# Fitting a nanobody to the strands of a cupin domain

A site built mostly from β-strands offers a binder a firm surface with mixed chemistry. Here, tryptophan rings and aliphatic side chains share the site with lysines and acidic residues. The problem is to cover the nonpolar groups while leaving the charged ones with either water or a suitable partner.

The target is an (S)-ureidoglycine aminohydrolase cupin domain-containing protein from Bacillaceae, and the binder is a 126-residue nanobody (VHH). All structures and binding effects described here are computed and would need confirming by experiment.

Target sequence: MAFVVKKISTQEFEQLGIDTWEPWENTTHKAPWKVEETESFYVLEGEVNITVGDTTYNVTENMLVSLPKGLVCIWDIPKYLKKVYKLNFEMD

Starting binder sequence: QVQLVESGGGLVQPGGSLRLSCAASGFRFLDGKYLLMGWFRQAPGQGLEAVAAIGNPEGDIYYADSVKGRFTISRDNSKNTLYLQMNSLRAEDTAVYYCAASISYGGRSSDLEVYWGQGTLVTVSS

Structure prediction before any mutation:
Amino acid sequence: MAFVVKKISTQEFEQLGIDTWEPWENTTHKAPWKVEETESFYVLEGEVNITVGDTTYNVTENMLVSLPKGLVCIWDIPKYLKKVYKLNFEMD
Amino acid sequence: QVQLVESGGGLVQPGGSLRLSCAASGFRFLDGKYLLMGWFRQAPGQGLEAVAAIGNPEGDIYYADSVKGRFTISRDNSKNTLYLQMNSLRAEDTAVYYCAASISYGGRSSDLEVYWGQGTLVTVSS
């Protein structure tokens, strides 16, 4: 699965079944990370900055992200993030 | 308690080499579950870029495309020290280089315990 960062509609949210995904939240946090299992997540509230190479993606409310296994990134929550996530989710 | 101390930075001409060291204390590399150690760099006016990382087991290695073939990450578990051998250096490699260590429970990004060094400056200039 490729690296994905995009804003999605309410219709796409429902079609993907994101309402069944696991909730998670945290506050200010910055970490280097190698993704061990493909992780898809959707932002309910707040933001996270994800840096891959020299590119930083600002992920905010109503955005869907997929982080492929093996990706090395910097995970940076400046203030607050509330998300729902699912490991090894296959988007057709 | 956990400390990461970088050394080995300096001024070097293009085409030259440097070896960075990161001495870790307060934990042992062999005791880290889901340990990731790596080198990250920040050039003036830029964000942090992941340069190279080495996991547990040691064979789990990452390099940024911009340094692949020129840089080699390694570690010495008996000395609790991470290294970055930088060869064929270019002006665009000029940055502050940081050592970082991440330990997670269960492999999730959101549960990482993270430690950063203070950085060591590498300047590649004629």

Residues are numbered sequentially along each chain, without an antibody numbering scheme. Each variant is made from, and compared with, the parent sequence, meaning the best design up to that point.

## 1. V114A

Binder residue V114, in CDR3, rests against the target's A31 and P32. With V114A, the predicted hold of the binder on the target tightens.

The alanine keeps only the contact with A31, but the binder's framework residue W116 now meets target K30 and hydrogen-bonds to its backbone. A smaller side chain probably lets this stretch of the binder settle closer. V114A enters the parent sequence.

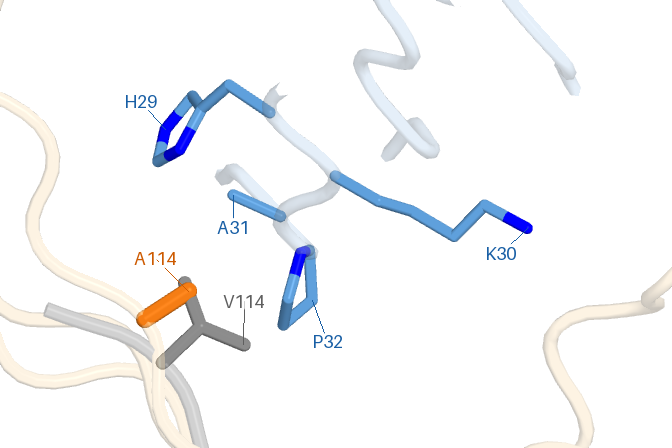
V114A beside target H29, K30, A31 and P32, with the old side chain in gray, the new one in orange and target residues in blue. Only one of the repeated predictions is pictured each time, with dashes for its possible hydrogen bonds; the text goes by what most predictions agree on, which may be fewer bonds.

## 2. S109L and D111N

In CDR3, binder S109 touches target W33 and W75 and hydrogen-bonds to E39 and K83, while binder D111 has no stable partner on the target. S109L and D111N on the binder leave predicted binding about level with the parent sequence.

L109 still touches both tryptophans but gives up the hydrogen bonds, and the backbone of binder S110 loses its bond to target W24. Extra nonpolar surface may offset these losses. Neither change is kept.

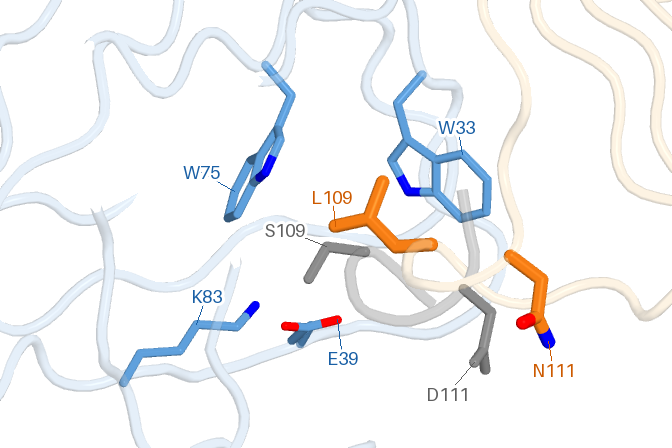
S109L and D111N with target W33, E39, W75 and K83.

## 3. A114I

Binder A114 lies against target A31, and this change gives it a larger, β-branched side chain. Provided A114I is present, the binder's hold is expected to loosen sharply.

No reliable bound structure emerges, so new contacts cannot be assigned. Since alanine also outperforms valine here, crowding is the likely cause. The parent sequence keeps A114.

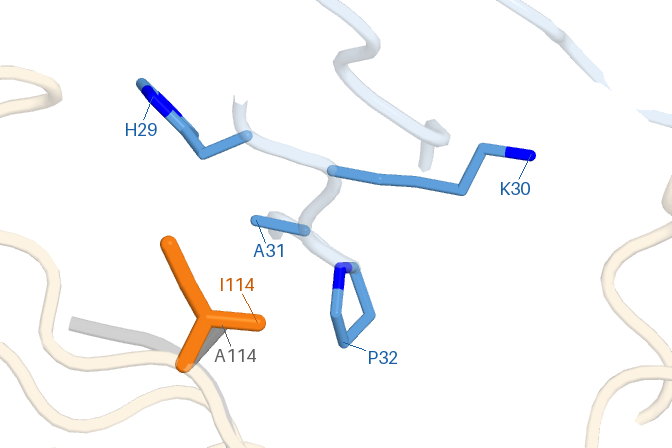
A114I with target H29, K30, A31 and P32.

## 4. L112E

Let's talk about L112E, which puts an acid in place of a CDR3 leucine touching target A31 and W33. It is predicted to hurt binding.

The variant's placement on the target is uncertain. A carboxylate is costly to strip of water beside nonpolar groups, and it might also be repelled by target E36. L112 stays.

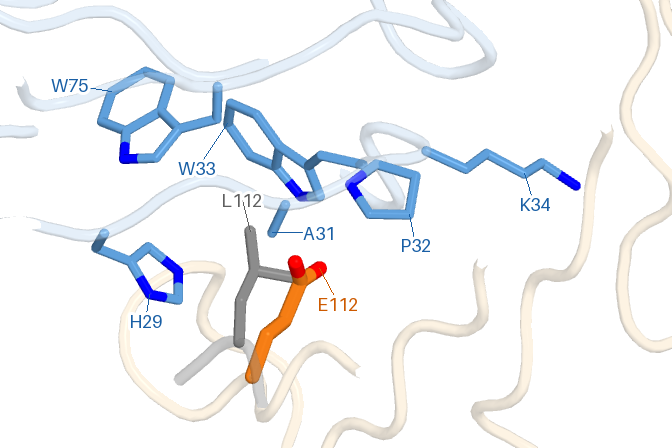
L112E among target H29, A31, P32, W33, K34 and W75.

## 5. L112R

The same binder leucine, lying on target A31 and W33, now becomes a positively charged residue. Following L112R, the binder is predicted to bind about as tightly as the parent sequence.

Arginine keeps W33, leaves A31 and forms a salt bridge with target E36. Binder S110 gains a hydrogen bond to target W24, but binder R108 leaves target L87, and binder S109 loses its contact with target W75 and its backbone bond to E39. Gains and losses appear to cancel, and the change is set aside.

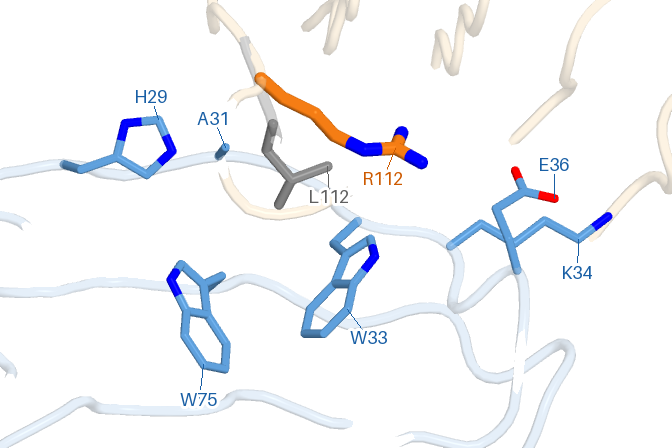
L112R among target H29, A31, W33, K34, E36 and W75.

## 6. A114Q

Glutamine brings a long, polar side chain to the place where binder A114 meets target A31. With A114Q, the modelled hold on the target loosens greatly.

The complex cannot be modelled with confidence. Valine, isoleucine and glutamine all fare worse than alanine despite their different chemistry, which points to size as the limit. Alanine is retained.

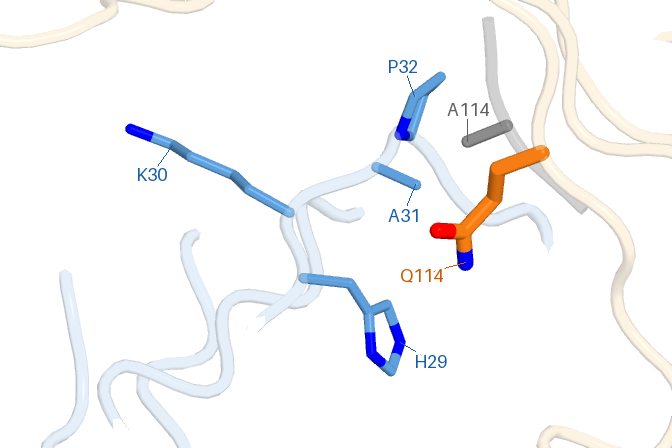
A114Q with target H29, K30, A31 and P32.

## 7. A101P

Binder A101, near the start of CDR3, only grazes target P32. A101P on the binder sends computed binding far below that of the parent sequence.

There is no dependable bound arrangement, and so faint an original contact hardly explains the drop. Proline restricts the backbone and removes its amide hydrogen, so it may distort the base of the loop. The change is dropped.

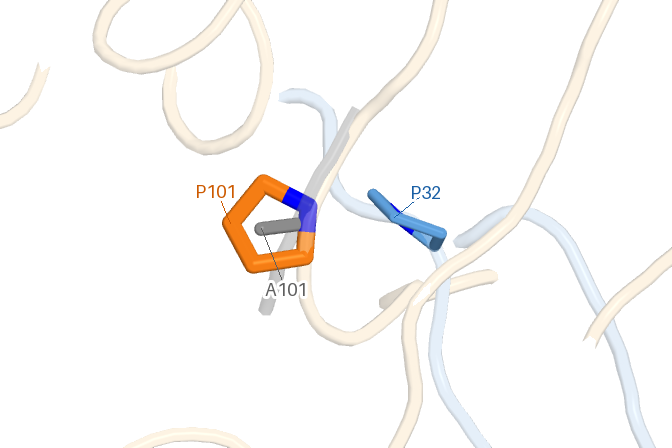
A101P near target P32, with the variant laid onto the earlier design's pose.

## 8. S102Y and G107Y

In CDR3, binder S102 touches target P32 and hydrogen-bonds to its backbone, while binder G107 lightly brushes target W33, E36 and E37. When S102Y and G107Y are both present, the binder's hold is expected to be much looser.

The variant finds no convincing fit. A tyrosine at 102 probably cannot reproduce serine's short reach to the backbone, and one at 107 may disrupt a turn that relies on glycine's flexibility. Either could be responsible, and neither is carried forward.

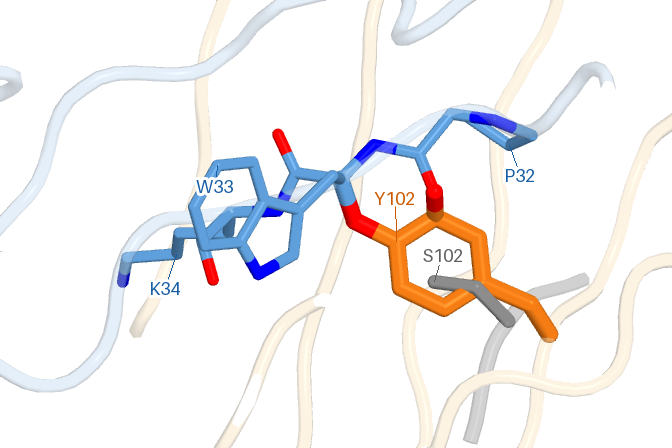
S102Y with target P32, W33 and K34.

## 9. Y34H and L36E

Consider Y34H and L36E in CDR1, where binder Y34 touches target E36 and binder L36 spans target P32, W33 and K34. Together they are predicted to hurt binding severely.

The resulting structure is too uncertain to read for contacts. Burying a charge where leucine covers nonpolar surface is a plausible cause, although the histidine's share cannot be separated out. The parent sequence stands.

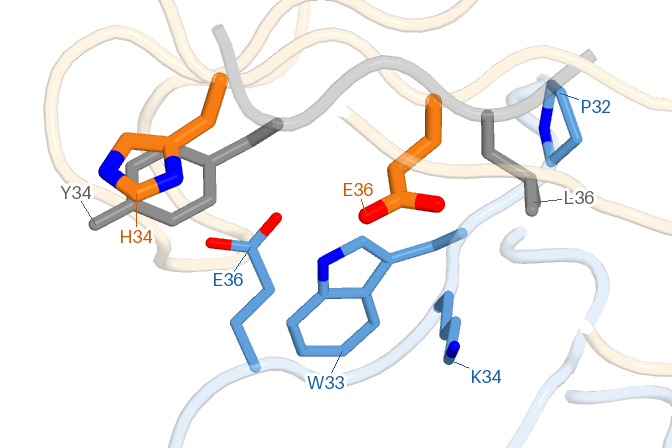
L36E and Y34H with target P32, W33, K34 and E36.

## 10. Y34N and Y62L

Two binder tyrosines change: Y34 in CDR1, against target E36, and Y62 in CDR2, against target V72. Following Y34N and Y62L, the binder is predicted to bind more tightly.

Both new residues keep their predecessors' partners, and the differences appear in CDR3. Binder S110 now hydrogen-bonds to target K83, binder D111 to target W24, and the backbone of binder L112 to target H29. Meanwhile binder R108 leaves target L87, and binder S109 loses target W75 and its backbone bond to E39.

The loop seems to reseat, though the local contacts do not show why or which change is responsible. Both enter the parent sequence.

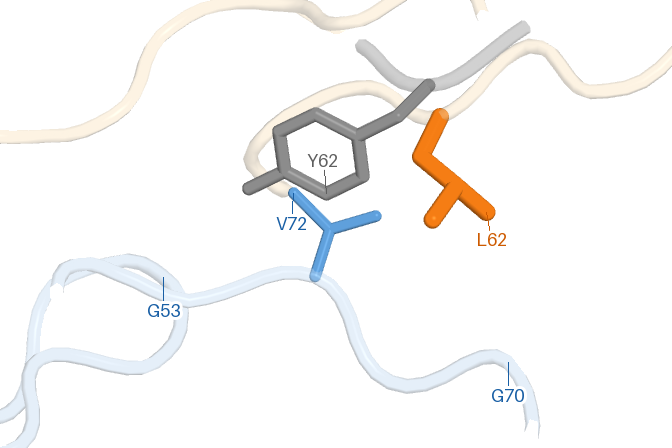
Y62L with target G53, G70 and V72.

## 11. G55D

Binder G55, in CDR2, makes no lasting contact with the target. With G55D, the computed hold tightens.

The aspartate lies against target K34 and forms a salt bridge with it. The gain probably comes from placing a complementary charge at a position with no existing contact to sacrifice. G55D is carried forward.

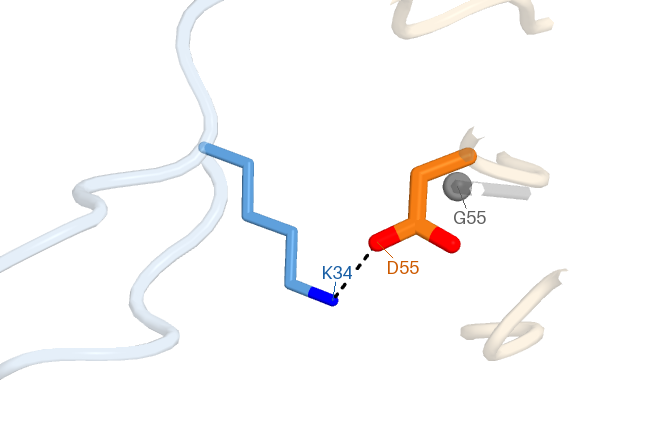
G55D beside target K34.

## 12. A100Y

At the base of CDR3, binder A100 sits against target P32. A100Y on the binder brings predicted binding steeply down from the parent sequence.

No trustworthy bound structure results. The target proline is already surrounded by binder side chains, so there is probably no room for an added ring. A100 remains.

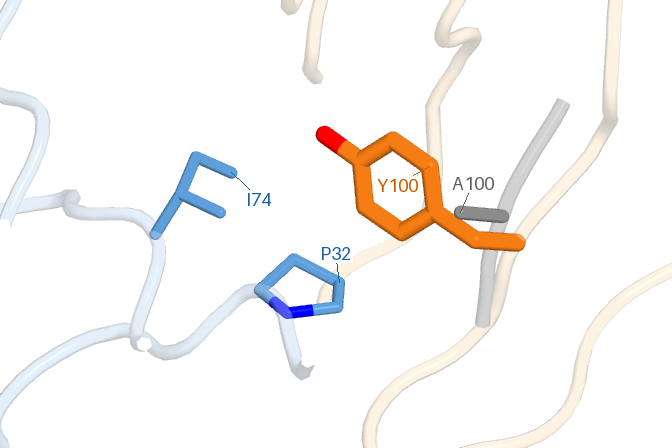
A100Y with target P32 and I74.

## 13. S109V and D111V

In the current parent sequence, binder S109 hydrogen-bonds to target E39 and K83 and touches Y85, while binder D111 hydrogen-bonds to target W24. Provided S109V and D111V are present, the hold is expected to loosen markedly.

V109 rests on target W33 and W75 without those bonds, and V111 has no consistent partner. Binder S110 also loses target W33 and K83, and binder L112 loses its backbone bond to target H29.

The contrast with variant 2 may arise because D111 now has a bond to lose, or because β-branched valines suit the loop poorly. Both changes are discarded.

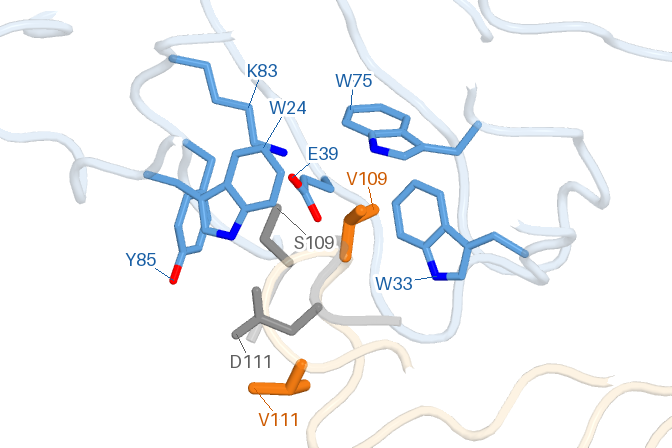
S109V and D111V with target W24, W33, E39, W75, K83 and Y85.

## 14. L62Y

Let's turn to L62Y, which restores tyrosine where the CDR2 leucine touches target V72. It helps predicted binding.

Tyrosine touches the same valine, so the contacts alone do not explain the gain, though its broad ring may cover V72 better. The result suggests that Y34N drove the improvement in variant 10, with the caveat that G55D has been added since. A favorable pair can conceal an unfavorable member. Y62 rejoins the parent sequence.

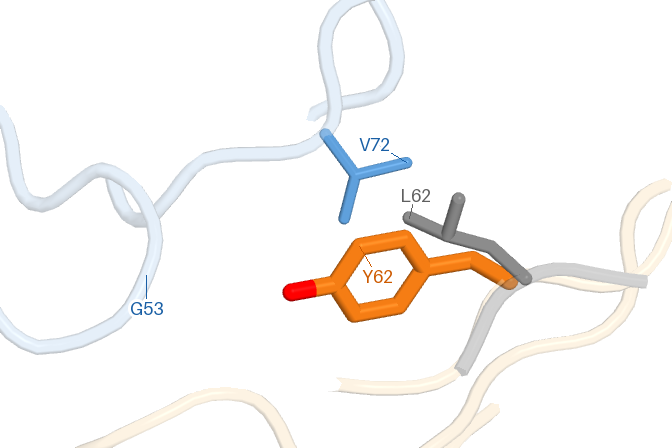
L62Y with target G53 and V72.

## 15. G32Y

Binder G32, in CDR1, has no persistent contact with the target. Following G32Y, the binder is expected to bind about as tightly as the parent sequence.

The tyrosine finds no steady partner either. This position apparently lies outside the interface, where added bulk matters little. Glycine stays.

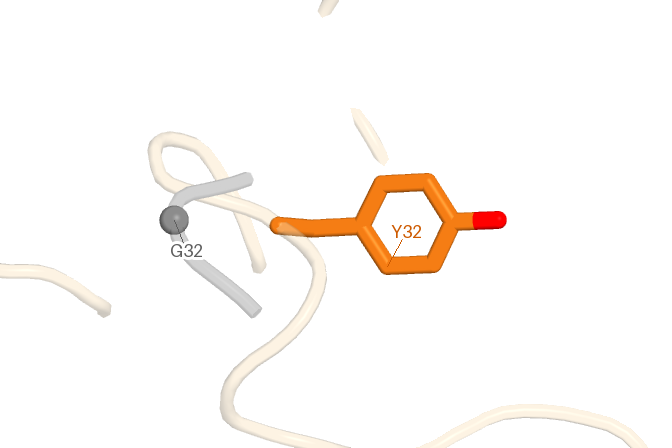
G32Y, with the old binder laid onto the new pose and no target residue close enough to be drawn.

## 16. S110D and L112P

In CDR3, binder S110 touches target W33 and W75 and hydrogen-bonds to K83. Binder L112 covers target A31 and W33 and bonds through its backbone to H29. With S110D and L112P, the predicted hold becomes far looser.

D110 keeps target W33 and forms a salt bridge with K83, but sits near the like charge of E39. P112 merely skims target H29. Binder R108 and D111 gain hydrogen bonds to target Y85 and N26, respectively, while binder S104 loses its bond to target E36 and binder S109 loses those to target E39 and K83.

Charge repulsion and the loss of leucine's contacts may both contribute, evidently outweighing the new salt bridge. Neither change is adopted.

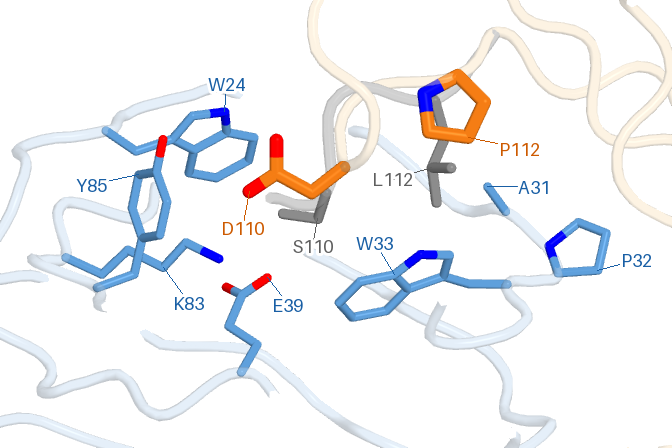
S110D and L112P with target W24, A31, P32, W33, E39, K83 and Y85.

## The resulting design

The best design of the series is variant 14, which differs from the start by Y34N, G55D and V114A. Its predicted binding is far better than that of the starting sequence, and its interface is modelled with confidence.

Final binder sequence: QVQLVESGGGLVQPGGSLRLSCAASGFRFLDGKNLLMGWFRQAPGQGLEAVAAIDNPEGDIYYADSVKGRFTISRDNSKNTLYLQMNSLRAEDTAVYYCAASISYGGRSSDLEAYWGQGTLVTVSS

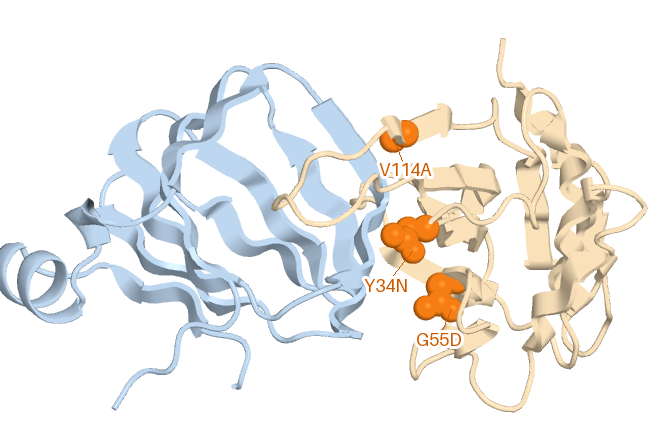
The whole final complex, with the target in pale blue, the binder in pale orange and the side chains that differ from the start as orange spheres.

## What this target wants from a binder

The predictions favor a close, largely nonpolar fit around target A31, P32 and W33. Binder L36, F40, L112 and W116 supply the larger side chains, with small residues at 100, 102 and 114 between them. Binder S102, L112 and W116 add hydrogen bonds along this strand. Alongside, binder F40 and L48 cover target I74, and tyrosine at binder position 62 is preferred to leucine against target V72.

Around this core, the predictions favor well-matched polar groups. Binder D55 and D60 pair with target K34, while binder S104, S109, S110 and D111 form hydrogen bonds involving target E36, E39, K83 and W24. Asparagine appears preferable to tyrosine at binder position 34, although it is never tested alone.

The clearest things to avoid in the binder, according to these predictions, are bulk at 100 or 114, proline at 101 and an acid at 112, where arginine is tolerated. The pairs S102Y with G107Y, Y34H with L36E, S109V with D111V, and S110D with L112P are also strongly disfavored, though the cost of each individual change remains unresolved.